The starting design is a nanobody (VHH) modelled against a DUF6686 family protein from Fulvivirga. None of these binders has been made or tested; all structures and binding effects are computed.

Target sequence: MCNYSQHIILSESDNAQVSWCKGCQGYFVIFSSCALSFSDFELGHFRNILLNLSDGDFHYDFPGGRQVLIKDHGASPGICLTQKQADDLEQLIAEAQTVVEAFKIIYHYNTD

Starting nanobody: QVQLQESGGGLVQPGGSLRLSCAASGSDISNHIVGWYRQVPGKERELVATIGPDDDTYFADSARGRFTISRGNAKNTVYLQMNNLKPEDTAVYYCWSLKYEDNSRVTWGQGTQVTVSS

Structure prediction before any mutation:
């Protein structure tokens, strides 16, 4: 696994950050007290979940306000997000993916 | 610390041209990868054009043949020349720069509006 100190910081807001390691091509998404590690495929999947959220999905009254609970089958812990957090993360991920796409083209990475 | 300022946006008729500028301050970006992306509200973000440290370029299919990207003489400004503009080119255009090294940080510009309308 790549060390965070080797990561390039691709995008960030006051409350979140997306970084990427050019060696292993893994991502960190950092928000609140969490750092989540993603492959390229997993990051795309997570962004797609965020893109498809609607107002009705934010129905849990967790500490910090109305939130969505994102879980996949059997593997990951649940992720709780307010609508503002979900929107922020989706934007940061999209920006990060744009930069990585350009990086791979210019530096001749195989993207298949 | 690099800071980027976009300029050159505005209103133009279909078939017209605009030249966008991405001017860097605080550090030299001549050896950075520099790119442009655009965003239409409610639509997917799109990589438009990129220029690498050795002046290698890439263009999205929607831009190829109509747009060119270049560095200014001092190489601390990057230009996007947009010709034969179409209504679908209407968007906010953002520049960004990245140095190829560990622990670097992408610098994002604030965006400049391009509107193509009769």
């Amino acid at each position: 696994m790549c060390n965070y100190s080797q990561h390039i910081i691709l995008s960030e807001s006051d409350n979140a950050q997306v970084s990427w390691c050019k060696g292993c091509q893994g991502y960190f998404v950092i928000f609140s007290s969490c750092a989540l590690s993603f492959s390229d495929f997993e990051l795309g999947h997570f962004r797609n979940i965020l893109l498809n959220l609607s107002d009705g999905d934010f129905h849990y009254d967790f500490p910090g306000g109305r939130q969505v609970l994102i879980k996949d089958h059997g593997a990951s812990p649940g992720i709780c997000l307010t609508q503002k957090q979900a929107d922020d993360l989706e934007q940061l991920i999209a920006e990060a993916q744009t930069v990585v796409e350009a990086f791979k083209i210019i530096y001749h990475y195989n993207t298949d | 610390q690099v800071q980027l300022q976009e300029s050159g946006g505005g209103l133009v008729q279909p078939g017209g041209s605009l030249r966008l500028s991405c001017a860097a301050s605080g550090s030299d970006i001549s050896n950075h990868i520099v790119g442009w992306y655009r965003q239409v509200p409610g639509k997917e973000r799109e990589l438009v054009a990129t220029i690498g440290p050795d002046d290698d370029t890439y263009f999205a299919d929607s831009a190829r043949g109509r747009f060119t990207i270049s560095r200014g003489n001092a190489k601390n400004t990057v230009y996007l020349q947009m010709n034969n503009l179409k209504p679908e080119d209407t968007a906010v255009y953002y520049c960004w720069s990245l140095k190829y090294e560990d622990n670097s940080r992408v610098t994002w510009g604030q965006g400049t509006q391009v509107t193509v309308s009769s």

Numbering runs sequentially along each chain, without an antibody scheme. The binder's CDR3 loop lies along a target strand, with binder residues 103, 104 and 106 making backbone hydrogen bonds to target H7 and I9. Binder I33, L47, T50, W96, L98 and Y100 cover a largely hydrophobic helical surface running from target T98 to Y107. Salt bridges join binder E44, R45, D102 and R105 to target R47, E90, K22 and E12, respectively.

## Candidate 1

Binder P53 grazes target I106 and Y107, while binder Y100 rests on target K22, F103 and Y107. True or false: P to W at position 53, with Y to M at position 100, loosens binding relative to the start?

Prediction: False; binding is roughly equal, and the starting design stays. W53 gains packing and a backbone hydrogen bond with target Y107, and M100 meets target I8, W20, F103 and Y109. Binder R45 loses its salt bridge to target E90, so gains and losses may cancel.

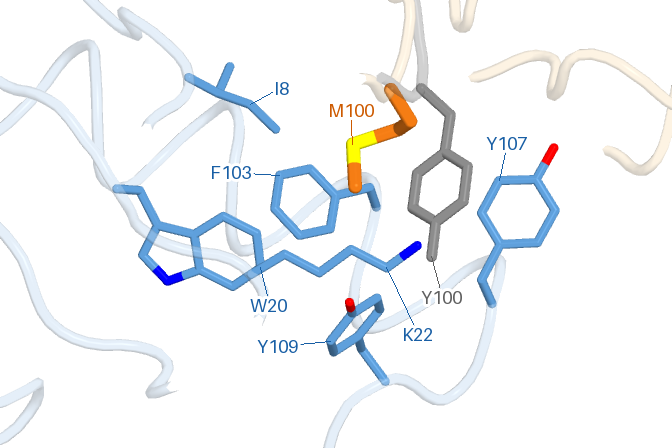
Y to M at position 100, with the old side chain gray, the new one orange, and target I8, W20, K22, F103, Y107 and Y109 blue. Only one of the repeated predictions is pictured each time, with dashes for its possible hydrogen bonds; a bond that most other predictions lack is treated as absent in the text.

## Candidate 2

Binder Y58 lies against target I105, and the backbone of binder N103 bonds to target H7. Say we introduce Y to D at position 58 and N to G at position 103. Gain, loss or no real change in binding?

Prediction: Gain. This becomes the best design so far, and both mutations carry forward. D58 still touches target I105, G103 bonds to the backbones of both target Q6 and H7, and binder Y100 gains a hydrogen bond to target W20. Glycine's flexibility may help the loop settle, but neither mutation is tested alone.

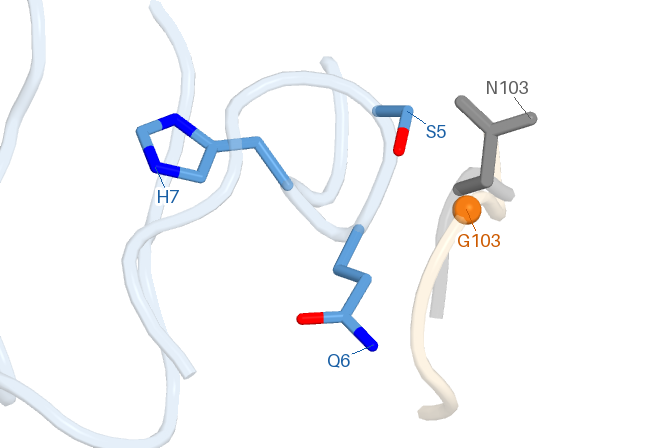
N to G at position 103, beside target S5, Q6 and H7.

## Candidate 3

In the best design so far, binder I33 contacts target F103 and Y107, while binder R105 lies on target I9 and pairs with target E12. Does I to A at position 33, with R to Q at position 105, compromise binding?

Prediction: Yes, severely. A33 hardly reaches target Y107. Q105 keeps the packing but replaces the salt bridge with a neutral hydrogen bond. Reduced hydrophobic cover and lost charge pairing could both contribute.

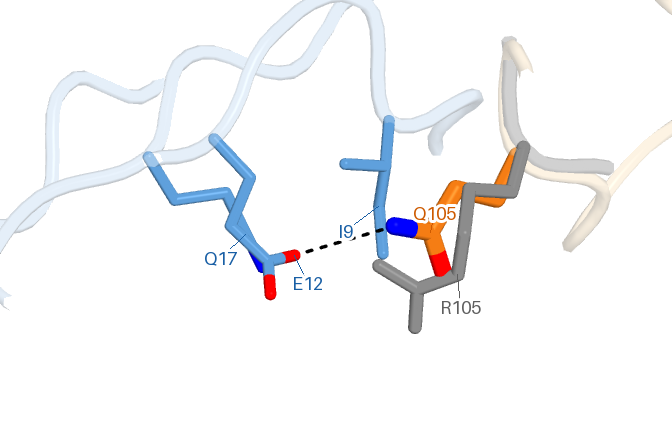
R to Q at position 105, near target I9, E12 and Q17.

## Candidate 4

Binder D56 just brushes target I106, and binder R105 contacts target I9 and E12. How would D to N at position 56 and R to L at position 105 change engagement with the target?

Prediction: They weaken it. N56 nestles against target I106 and hydrogen bonds to its backbone. L105 still covers target I9, but leucine cannot form the salt bridge with target E12, which is a plausible cost.

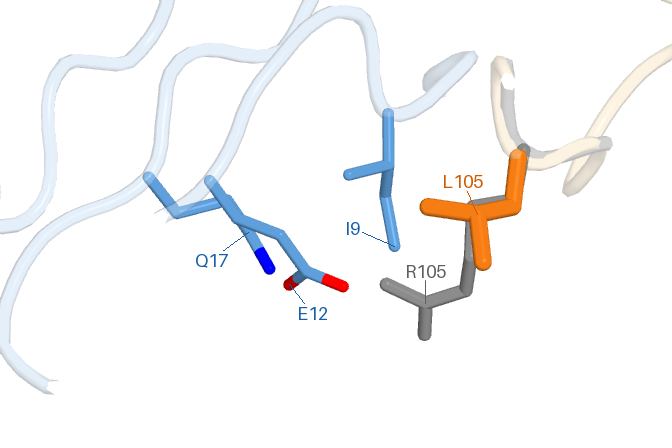
R to L at position 105, near target I9, E12 and Q17.

## Candidate 5

Binder V106 bonds to the backbone of target I9 and touches target L10 and V99. True or false: with V to A at position 106, the nanobody binds less tightly than the best design so far?

Prediction: True, it binds less tightly. A106 keeps the backbone bond and the contact with target L10 but no longer reaches target V99. Alanine seems too short to bridge the strand and the helix.

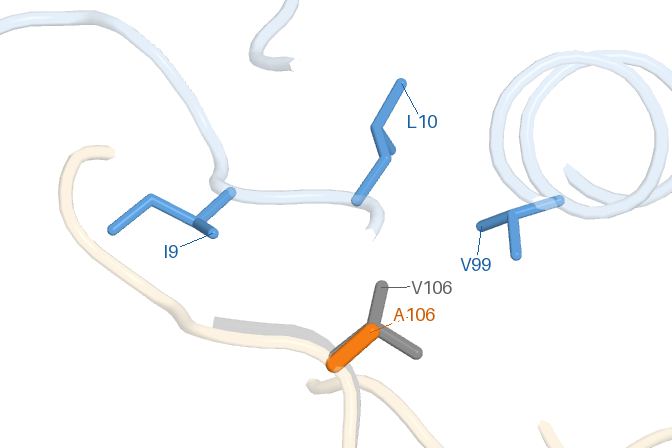
V to A at position 106, with target I9, L10 and V99.

## Candidate 6

Binder D56 makes only glancing contact with target I106. Say we introduce D to N at position 56 by itself. Gain, loss or no real change?

Prediction: No real change, and the mutation is not kept. N56 again adds packing and a hydrogen bond to the backbone of target I106, without evident benefit. Its neutrality here points to the replacement of binder R105 as the liability in candidate 4.

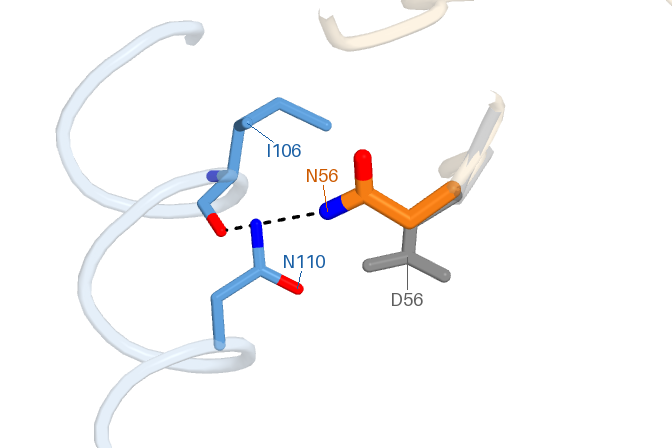
D to N at position 56, beside target I106 and N110.

## Candidate 7

Binder Y100 sits among target I8, K22, F103 and Y107 and hydrogen bonds to target W20; binder R105 holds target I9 and E12. Does Y to L at position 100, with R to G at position 105, compromise binding?

Prediction: Yes, greatly. The nanobody cannot be placed reliably on the target, so its new contacts are unknown. Removing a broad aromatic contact and a salt bridge together may leave CDR3 poorly anchored.

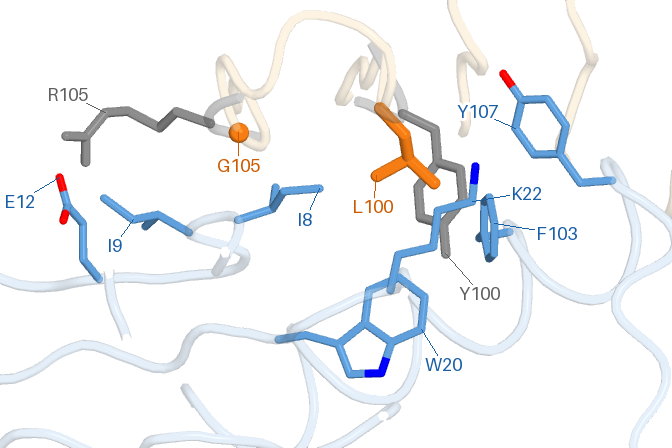
Y to L at position 100 and R to G at position 105, with target I8, I9, E12, W20, K22, F103 and Y107.

## Candidate 8

Binder L98 fits against target I8 and F103. How would L to Y at position 98 change engagement?

Prediction: It weakens engagement sharply. Y98 touches the same two residues, but binder T50, Y100 and G103 lose interactions with target A102, W20 and Q6, respectively. The larger ring may crowd this hydrophobic site.

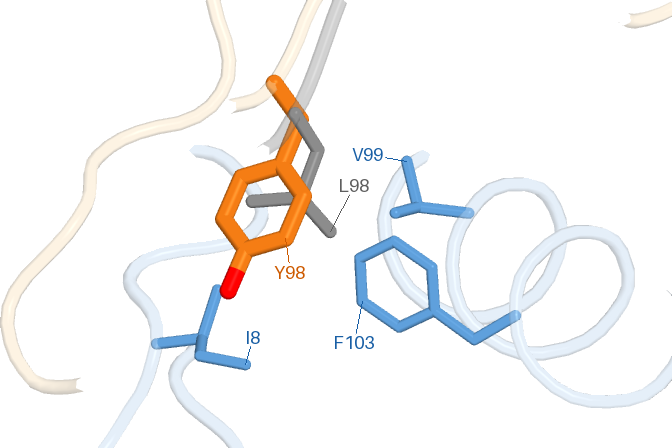
L to Y at position 98, with target I8, V99 and F103.

## Candidate 9

Binder Y100 hydrogen bonds to target W20 while leaning on target I8, K22, F103 and Y107. True or false: Y to F at position 100 gives looser binding than the best design so far?

Prediction: False; binding is about equal, and tyrosine stays. F100 keeps those four packing partners and also lies against target W20 and Y109. The ring appears to matter more than the hydroxyl and its hydrogen bond.

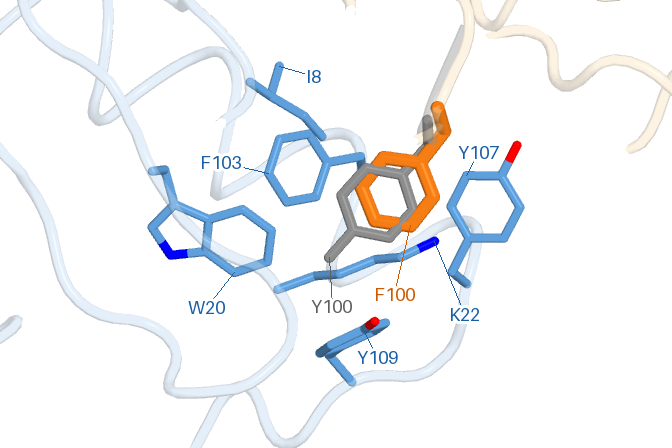
Y to F at position 100, among target I8, W20, K22, F103, Y107 and Y109.

## Candidate 10

Binder P53 skims target I106 and Y107, and binder D56 lightly touches target I106. Say we make P to F at position 53 and D to S at position 56. Gain, loss or no real change?

Prediction: Loss. Neither new residue holds a lasting target contact, and binder Y100 loses its packing on target Y107. Replacing the rigid proline might alter the shape of CDR2, but tryptophan is tolerated there in candidate 1, so the cause remains unclear.

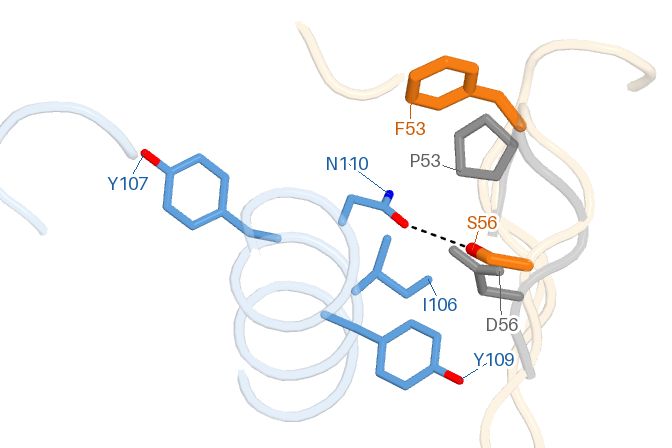
P to F at position 53 and D to S at position 56, with target I106, Y107, Y109 and N110.

## Candidate 11

Binder I33 covers target F103 and Y107, and binder L98 meets target I8 and F103. Does I to N at position 33, with L to M at position 98, compromise binding?

Prediction: Yes, by a wide margin. N33 touches and hydrogen bonds to target Y107 but gives up target F103, while M98 keeps leucine's partners. A polar amide may suit this oily patch poorly, though the longer, more flexible methionine could share the blame.

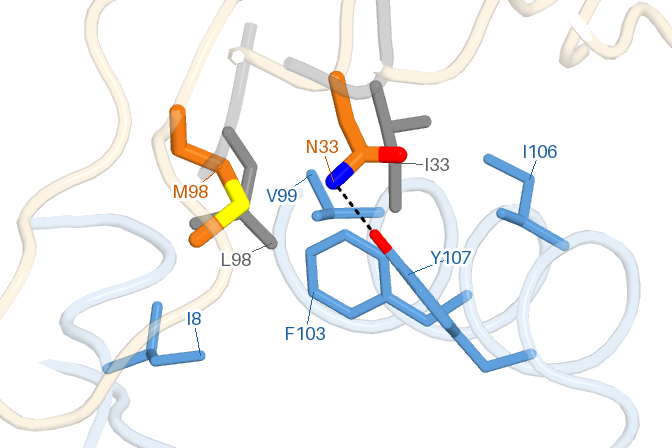
I to N at position 33 and L to M at position 98, with target I8, V99, F103, I106 and Y107.

## Candidate 12

Binder I33 rests on target F103 and Y107, while binder G52 scarcely reaches target I106. How would I to V at position 33 and G to R at position 52 change engagement?

Prediction: They weaken it. V33 only grazes target I106 and Y107. R52 lies against target I106, but binder L47 and T50 lose target T98 and A102, respectively. Shortening one side chain, enlarging the other, or both may disturb the fit along the helix.

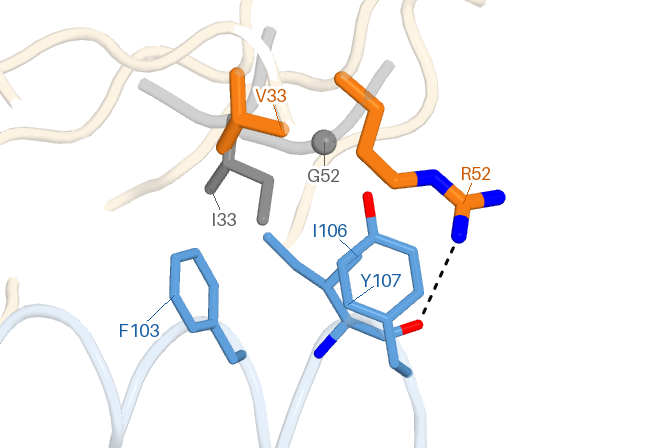
I to V at position 33 and G to R at position 52, with target F103, I106 and Y107.

## Candidate 13

Binder V106 spans target L10 and V99 and pairs its backbone with target I9. True or false: V to R at position 106 gives looser binding than the best design so far?

Prediction: True, far looser. R106 hydrogen bonds to the backbone of target L10, but valine's packing and backbone pairing are gone, as is the salt bridge from binder E44 to target R47. A long, charged side chain probably cannot fit this compact hydrophobic site.

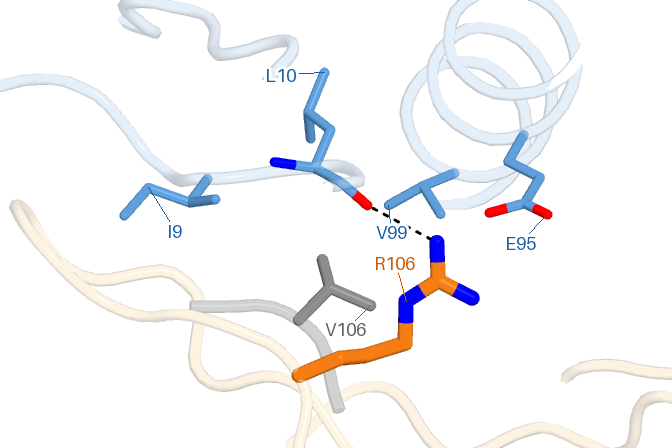
V to R at position 106, with target I9, L10, E95 and V99.

## Candidate 14

Binder S104 shares a backbone hydrogen bond with target I9. Say we introduce S to R at position 104. Gain, loss or no real change?

Prediction: Loss. R104 keeps that bond, but binder I33, T50 and Y100 lose their packing on target F103, I106 and I8, respectively. Accommodating the bigger side chain may shift the nanobody.

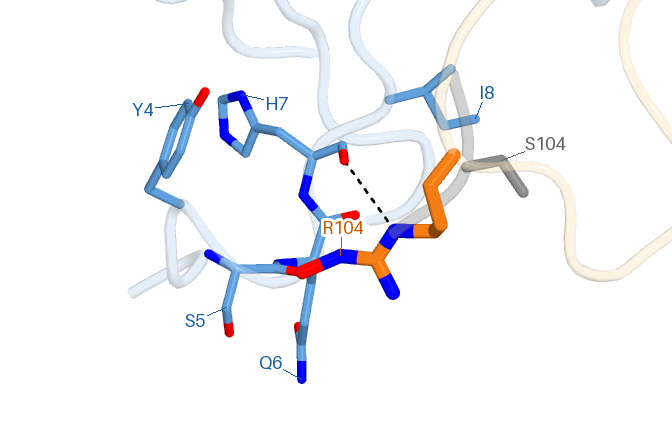
S to R at position 104, beside target Y4, S5, Q6, H7 and I8.

## Candidate 15

Binder S104 helps pair the CDR3 backbone with target I9. Does S to V at position 104 compromise binding?

Prediction: Yes, severely. No dependable bound arrangement emerges, so contacts cannot explain the result. Together with arginine, it suggests a preference for a small residue here, with branching next to the backbone perhaps especially awkward.

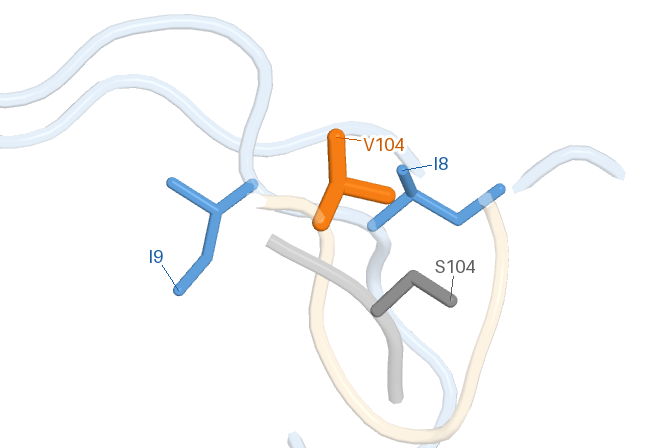
S to V at position 104, with target I8 and I9.

## Candidate 16

Binder D58 touches target I105, and binder E101 brushes target I8 and K22. How would D to L at position 58 and E to T at position 101 change engagement?

Prediction: They weaken it. Both new residues keep the same partners, although binder L47 and T50 lose target E101 and A102, respectively. The local contacts offer no clear explanation, and the two mutations, each removing a negative charge, cannot be separated.

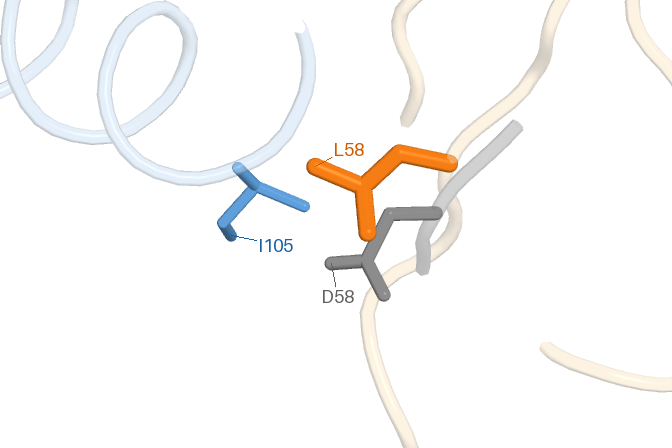
D to L at position 58, beside target I105.

## Candidate 17

Binder L98 contacts target I8 and F103. True or false: L to V at position 98 gives looser binding than the best design so far?

Prediction: False; binding is tighter, and the mutation is kept. V98 retains target F103 and lets go of target I8. Binder Y100 trades its hydrogen bond to target W20 for packing, and binder R45 regains target Q91. A compact side chain may relieve crowding, consistent with the poor showing of the tyrosine and methionine candidates. Binder G103 also loses its bond to target Q6, so that bond seems dispensable.

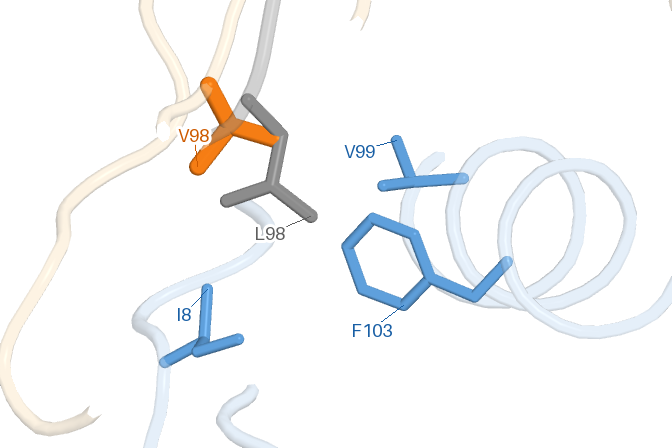
L to V at position 98, with target I8, V99 and F103.

## Which design comes out best?

Candidate 17 is the overall best, combining Y to D at position 58, L to V at position 98 and N to G at position 103. It is predicted to bind far better than the start, with moderate confidence in the modelled interface.

Final nanobody: QVQLQESGGGLVQPGGSLRLSCAASGSDISNHIVGWYRQVPGKERELVATIGPDDDTDFADSARGRFTISRGNAKNTVYLQMNNLKPEDTAVYYCWSVKYEDGSRVTWGQGTQVTVSS

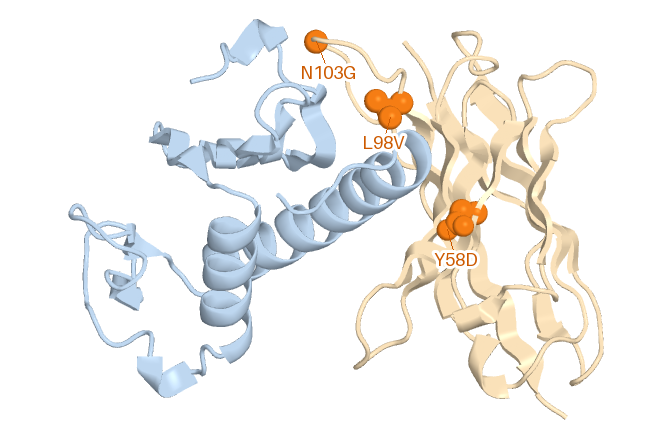
The final complex, with the target pale blue, the binder pale orange and the side chains that differ from the start as orange spheres.

## What does this target want from a binder?

The predictions favor a CDR3 whose backbone pairs with target H7 and I9, supported by well-sized hydrophobic side chains against the helix. On the binder, that means a small serine at 104, valine at 106 to span target L10 and V99, and arginine at 105 to pair with target E12. Around target F103, they favor isoleucine at binder position 33, compact valine at 98 and a large hydrophobic residue at 100, where tyrosine and phenylalanine perform alike. The evidence for position 33 comes only from paired mutations, and binder D58 and G103 are supported only together.

The predictions argue against added bulk at binder positions 98 and 104, a shortened or charged side chain at 106, loss of the positive charge at 105, and probably smaller or polar residues at 33. Extra contacts from CDR2 positions 52, 53 and 56 bring no computed gain in these candidates, suggesting that fit at the center of the interface matters more than additions at its edge.